# Mutations in a nanobody directed at a phage tail protein

The surface considered here is a patch of beta strands and adjoining loops on a phage tail protein from Candidatus Chloroploca, where nonpolar and charged side chains lie side by side. The binder is a nanobody (VHH). All structures and binding effects are computed estimates that await experimental confirmation.

Target sequence: MAYRKLPNPFANVRYLVEVDGVPRGVFGSCSGLEVEHRHVEFYFGPDAIDLFDVYSPNHEERVILAEGIALDDMLPEWEHANAEGHVERHDGSIVAIDEFGRPCARWRFHGAWPEHLESGGAVGDRRRRIESVELICDDIRMN

Starting nanobody: DVQLVESGGGLVQPGGSLRLSCAASESIKNVPAMAWYRQGPGEQRELVAVILLEVYSNYADSVKGRFTISRDNAKNMVYLLMSNLRPEDTAVYYCNRRDEGPWGQGTQVTVSS

The two are predicted to dock like this:
Amino acid sequence: MAYRKLPNPFANVRYLVEVDGVPRGVFGSCSGLEVEHRHVEFYFGPDAIDLFDVYSPNHEERVILAEGIALDDMLPEWEHANAEGHVERHDGSIVAIDEFGRPCARWRFHGAWPEHLESGGAVGDRRRRIESVELICDDIRMN
Amino acid sequence: DVQLVESGGGLVQPGGSLRLSCAASESIKNVPAMAWYRQGPGEQRELVAVILLEVYSNYADSVKGRFTISRDNAKNMVYLLMSNLRPEDTAVYYCNRRDEGPWGQGTQVTVSS
């Protein structure tokens, strides 16, 4: 099967983040989900050695979600608790939804915690802008 | 499972306005996308508007600037505000979850020419 490069120029795609089965935020960009694609891209020479270290000692996968709106207080409260040393790991999913509302890709993540969250200004009464959130996951896979 | 009932259609003059309503029989707060579709005489059903949760919406080019989709998750309602109506907007309008069936009976909108 031939690999393909998939640049991420989907300006109209939105990323729905669910934690423990509940939608928590919608984001305009998401990076770090192309792990399988990077793996395929580096395995294409006749003598190629996979230079991506499959023995990474961290086993951490990073996802950066940006240009978002929080749907409730969970994401900010989760990051705040983690920053105070009360680490809670959660499972969830990221769903790419096109401009016509169709789910076009889904990733499941496990053992996630928010290493960084940058808040933005308020959007309406109860919604908050999230400039970015960086999730560290034990595992994230395309479904 | 979830039943969706459309209402608010009627006969209206060109340039007029209507507000369509869609009542859901169960909570829609965790349903990512809700949409309005329409089917004109002798035409296939087409997507008119979609709303992702209560945050992002998009529209068919033919209705941009004239139609507004909204949803009230607390009331389990989806709305379509139609303004500056034209004869080509005449159709049966349907509300649905994105790519979900079955379809309801819809609500007829007729714009007299």

Numbering runs sequentially along each chain and follows no antibody scheme. Each trial mutates the best design so far, called the incumbent, and is compared with it. The first incumbent is the starting nanobody, which has no reliable placement on the target.

(1) The nanobody receives P to R at position 32 in CDR1 and R to W at position 98 in CDR3. Neither original residue has contacts that can be assigned. Introduced into this binder, the pair is a predicted setback for binding and is discarded. The placement remains uncertain, so contacts offer no explanation.

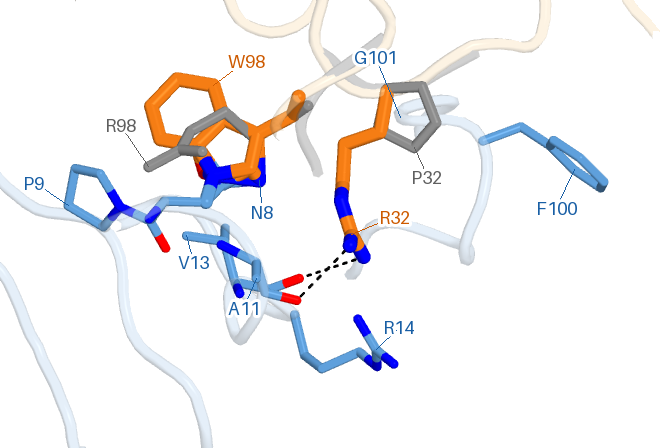
P to R at position 32 and R to W at position 98, with the old binder laid onto the new pose, old side chains gray, new ones orange, and target residues including R14, F100 and G101 blue. Dashes in these pictures mark polar contacts in a single prediction; the text counts only contacts that most of the models share.

(2) The mutation is N to L at position 58, replacing a CDR2 amide that has no established partner. Think of it as a predicted downgrade to binding. The variant has no dependable pose to interpret, and binder N58 stays.

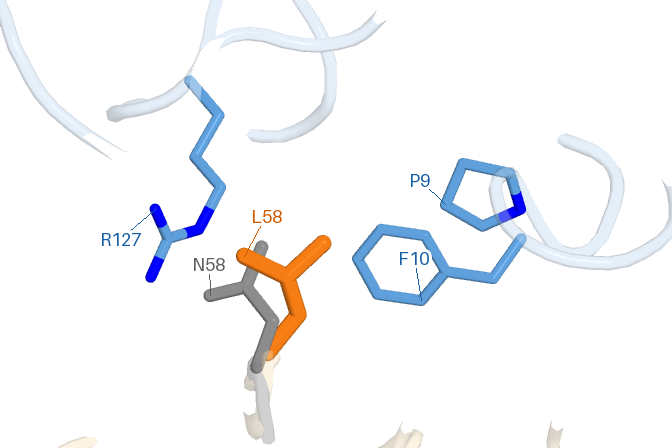
N to L at position 58, with the old binder laid onto the new pose, near target P9, F10 and R127.

(3) N to D at position 30 puts a negative charge on a CDR1 residue whose contacts are unknown. Swapped into the incumbent, the change is predicted to impair binding. The nanobody still cannot be located with confidence, leaving the cause open, and the mutation is dropped.

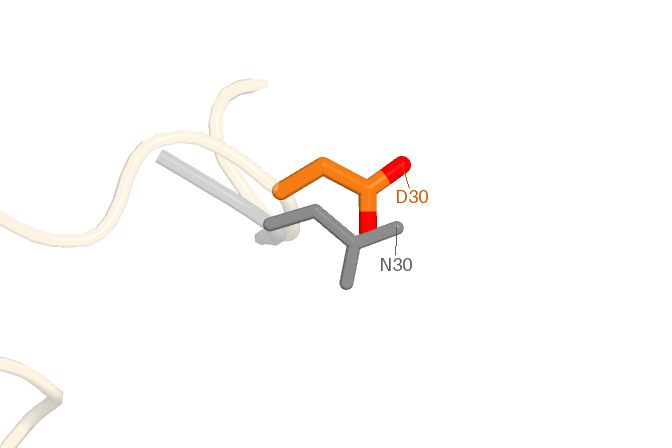
N to D at position 30, with the old binder laid onto the new pose and no target residue near enough to draw.

(4) N to D at position 30 is paired with L to G at position 53 in CDR2, again with no trustworthy prior contacts. All told, the variant is predicted to bind more weakly and is set aside. Its pose is unresolved, and because the aspartate is already unfavorable alone, the effect of glycine is unclear.

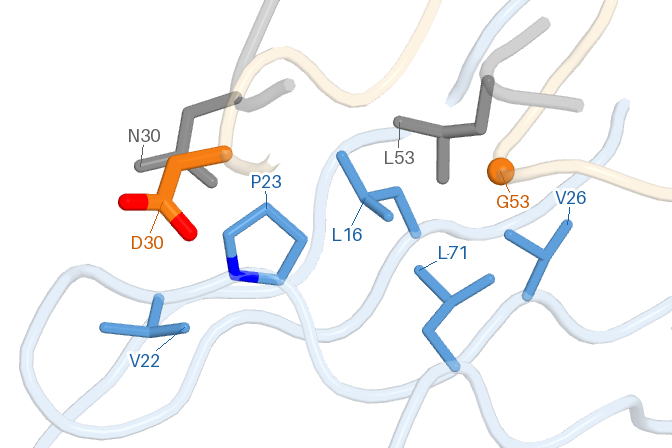
L to G at position 53 and N to D at position 30, with target L16, V22, P23, V26 and L71.

(5) L to F at position 53 exchanges the same leucine, still without defined partners, for an aromatic residue. Introduced into this binder, it is a large improvement for predicted binding and gives a new incumbent. The nanobody now has a credible pose, with its F53 against target L16, P23, V26 and L71. The broad ring probably fills this hydrophobic patch better than leucine and anchors CDR2.

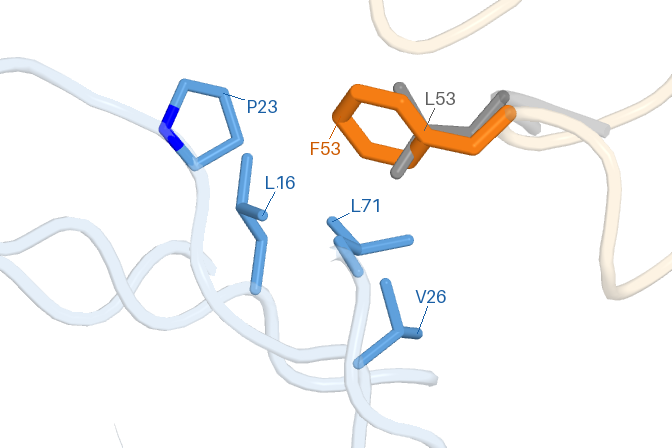
L to F at position 53, with target L16, P23, V26 and L71.

(6) This trial combines N to H at position 30 with V to D at position 50 in CDR2. The asparagine rests on target P23 and the valine on target F100. The pair amounts to a large downgrade to predicted binding and is rejected. The pose becomes unreliable again. Burying a carboxylate against a phenyl ring is a plausible cause, although the histidine may also contribute.

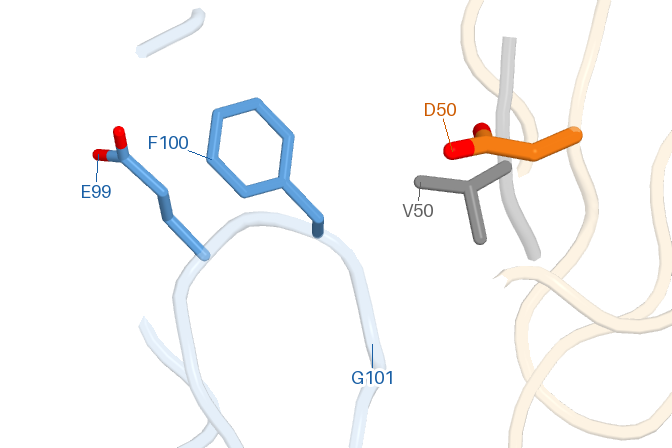
V to D at position 50, with target E99, F100 and G101.

(7) The mutations are Y to D at position 56 in CDR2 and R to Y at position 98. Binder Y56 lies against target R14 and V26 and hydrogen bonds to the target E67 backbone. Binder R98 hydrogen bonds to the target F100 backbone and runs along F100, G101 and the similarly charged R102. Swapped into the incumbent, these changes severely impair modelled binding and are not kept. Binder D56 forms a salt bridge with target R14, and binder Y98 touches target R102, but the pose shifts and binder N58 loses its hydrogen bond to the target E99 backbone. The salt bridge apparently cannot offset the lost packing and hydrogen bonds, though neither mutation can be singled out.

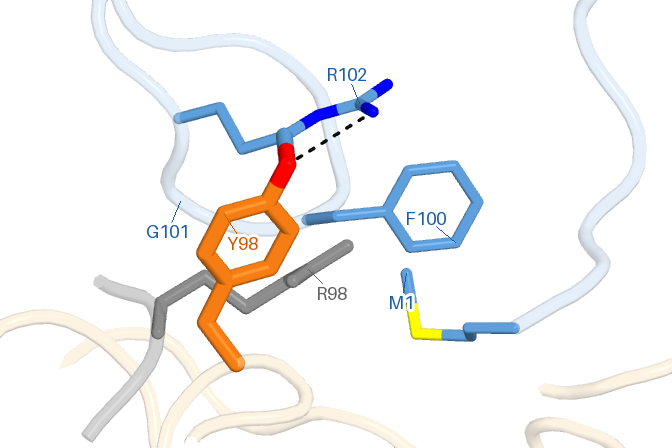
R to Y at position 98, with target M1, F100, G101 and R102.

(8) R to N at position 98 shortens the side chain that spans target F100, G101 and R102 and removes its charge. All told, the variant is expected to bind more weakly, so the incumbent stands. Binder N98 keeps a hydrogen bond to the target F100 backbone, and binder Y56 gains contact with target I69. Losing the arginine's packing seems here to outweigh any relief from charge repulsion.

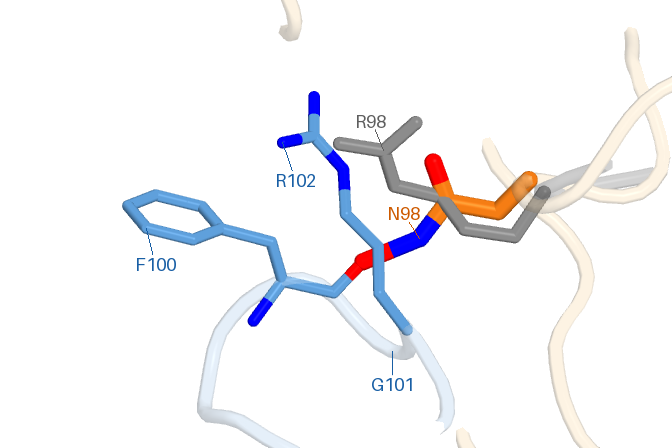
R to N at position 98, with target F100, G101 and R102.

(9) R to N at position 98 is now combined with E to D at position 54 in CDR2. The arginine lies along target F100 to R102, and the glutamate forms a salt bridge with target R127. Introduced together, the mutations are a predicted improvement for binding, and both are carried forward. Binder D54 pairs with target R126 as well as R127. Binder N98 hydrogen bonds to the target G101 backbone and touches R102, while binder P32 gains contact with target L16. Comparison with trial 8 points to the aspartate, at least alongside N98, perhaps because its shorter side chain places the charge better near the arginines.

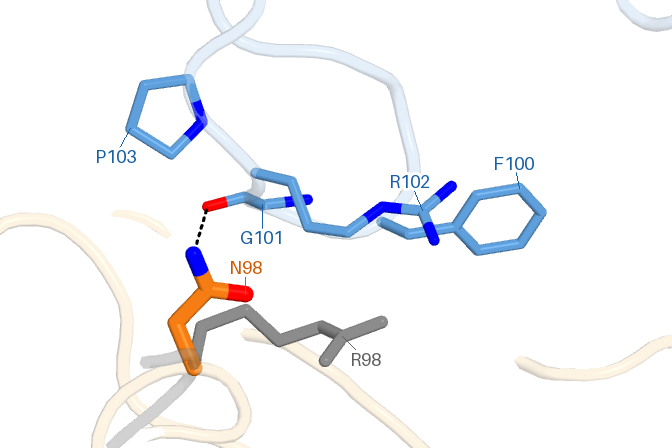
R to N at position 98, with target F100, G101, R102 and P103.

(10) A to S at position 33 adds a hydroxyl to a CDR1 residue that sits against target G101. Think of this as a predicted upgrade to binding, and it joins the incumbent. Serine preserves the contact and adds a hydrogen bond to that glycine's backbone. A small polar side chain likely suits this spot because glycine leaves the main chain accessible.

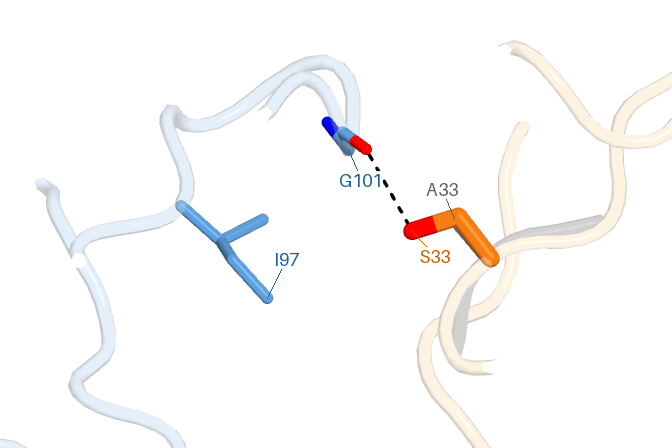
A to S at position 33, with target I97 and G101.

(11) S to K at position 33 and D to S at position 54 replace the serine bonded to target G101 and the aspartate paired with target R126 and R127. Swapped into the incumbent, they sharply impair predicted binding and are discarded. No reliable placement survives. Crowding by lysine and loss of the acidic partner for the arginines are both plausible causes, which this trial cannot separate.

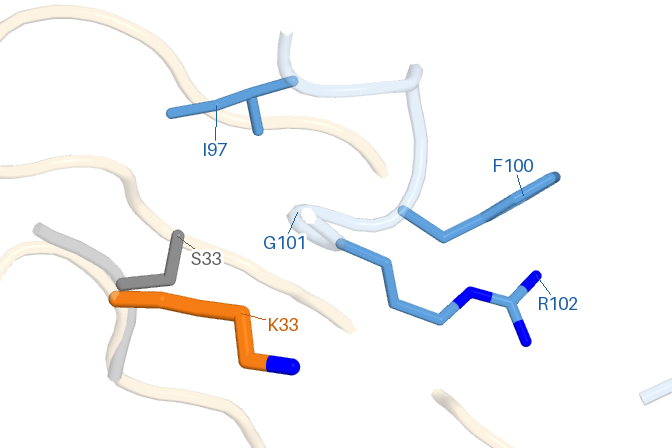
S to K at position 33, with target I97, F100, G101 and R102.

(12) Y to F at position 59 removes the hydroxyl from a CDR2 residue that makes no persistent contact with the target. All told, the variant is predicted to bind about as well as the incumbent, which stays in place. Phenylalanine likewise finds no lasting partner, consistent with a position outside the interface.

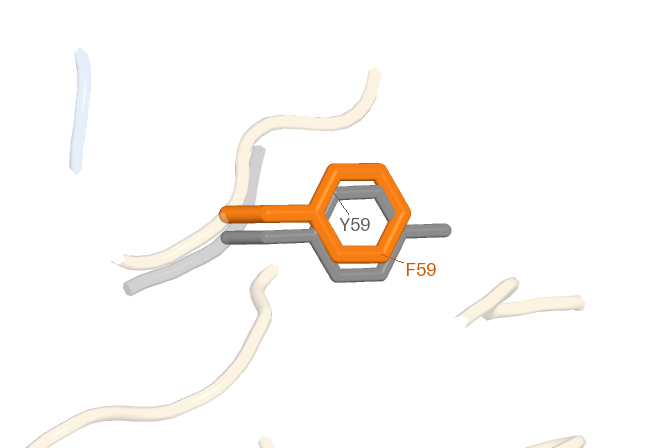
Y to F at position 59, with no target residue near enough to draw.

(13) Y to F at position 59 is combined with V to L at position 55, where the CDR2 valine touches target V26 and I69. Introduced into this binder, the pair is an improvement for computed binding, and both mutations are kept. Binder L55 has the same partners as valine, binder Y56 gains contact with target V26, and binder F59 remains unengaged. Since the position 59 mutation is neutral alone, leucine probably supplies the gain by filling the nonpolar space more fully.

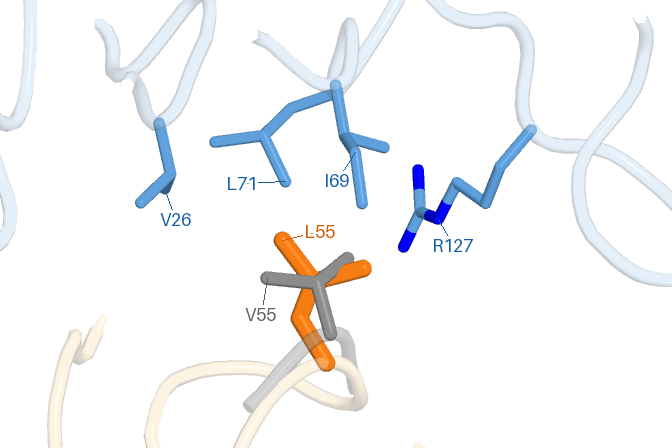
V to L at position 55, with target V26, I69, L71 and R127.

(14) Y to A at position 56 removes the ring that lies against target R14 and V26. This counts as a downgrade to predicted binding, and tyrosine is retained. Alanine makes no stable contact. In addition, binder L52 parts from target I97, and binder N98 loses its hydrogen bond to the target G101 backbone. The ring therefore appears to help seat the wider interface.

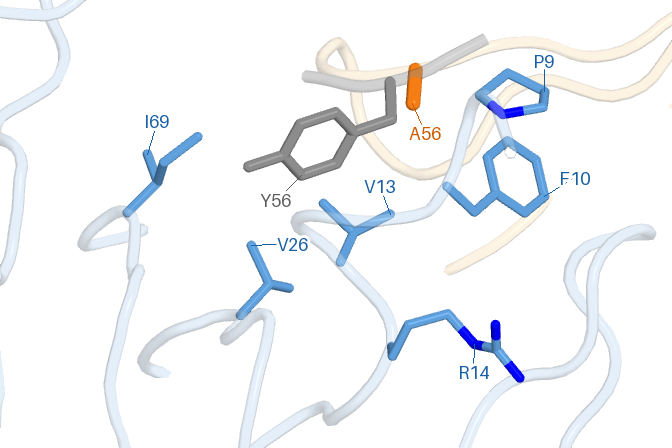
Y to A at position 56, with target residues including R14, V26 and I69.

(15) L to I at position 52 moves the branch point of a CDR2 side chain that touches target R14 and I97. Swapped into the incumbent, the change is expected to impair binding and is dropped. Isoleucine contacts target G101 instead, and binder S33 no longer packs against that glycine. Branching closer to the backbone may put bulk in the serine's way while leaving leucine's partners uncovered.

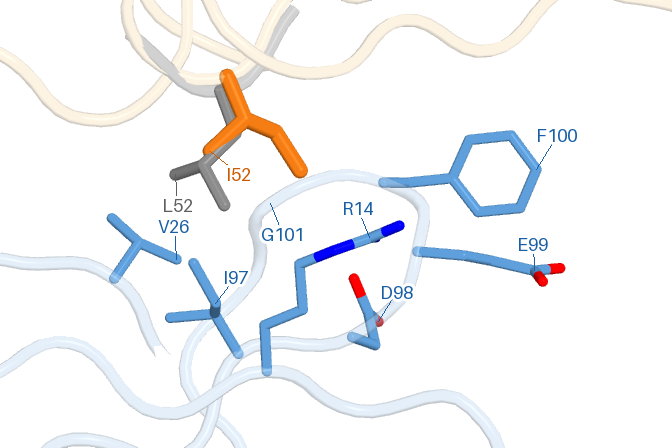
L to I at position 52, with target residues including R14, I97 and G101.

(16) S to Y at position 33 substitutes a large aromatic residue for the serine that touches and hydrogen bonds to target G101. All told, the variant is predicted to bind far more weakly, and serine stays. Tyrosine contacts target I97 and G101 but lacks the hydrogen bond. Binder L52 also loses target I97, and binder N98 loses its bond to the target G101 backbone, suggesting that the ring displaces its neighbors.

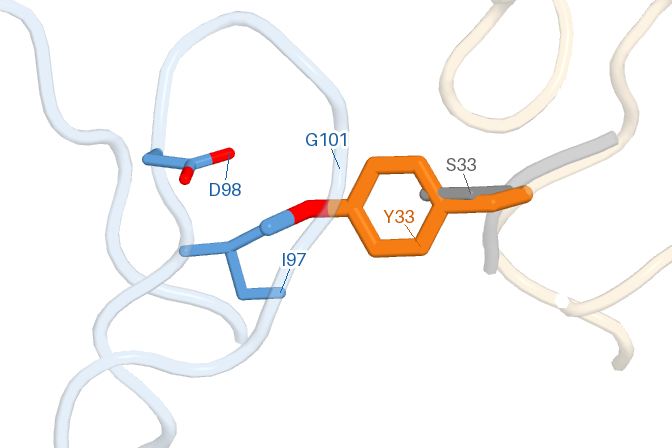
S to Y at position 33, with target I97, D98 and G101.

The best design overall is the incumbent from trial 13. It carries A to S at position 33, L to F at 53, E to D at 54, V to L at 55, Y to F at 59 and R to N at 98. Its predicted binding is far better than that of the starting nanobody, and its interface is modelled with confidence.

Final nanobody: DVQLVESGGGLVQPGGSLRLSCAASESIKNVPSMAWYRQGPGEQRELVAVILFDLYSNFADSVKGRFTISRDNAKNMVYLLMSNLRPEDTAVYYCNRNDEGPWGQGTQVTVSS

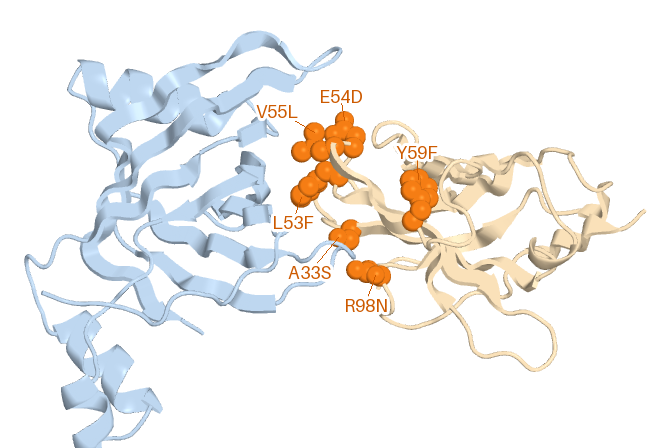
The final complex, with the target pale blue, the binder pale orange and side chains that differ from the start as orange spheres.

Against this target, the predictions favor a hydrophobic core built on CDR2. Binder F53, the source of the largest gain, sets an aromatic ring against target L16, P23, V26 and L71. Leucine is preferred at binder position 55, over target V26 and I69, and at position 52, against target R14 and I97, while binder Y56 covers target R14 and V26. Further packing comes from binder V50 and framework L47 on target F100, and from binder N30 and P32 on target P23 and L16, respectively.

Around this core, the predictions favor short polar side chains. Binder D54 pairs with target R127 in the final model, and binder S33, N58 and N98 hydrogen bond to the backbone of the target loop from E99 to G101. Asparagine at position 98 is favored only in company with D54.

The predictions disfavor bulk at binder position 33, isoleucine at 52 and loss of the ring at 56. A charge at position 50 and removal of the acid at 54 also look unfavorable, although each is tested only alongside another mutation.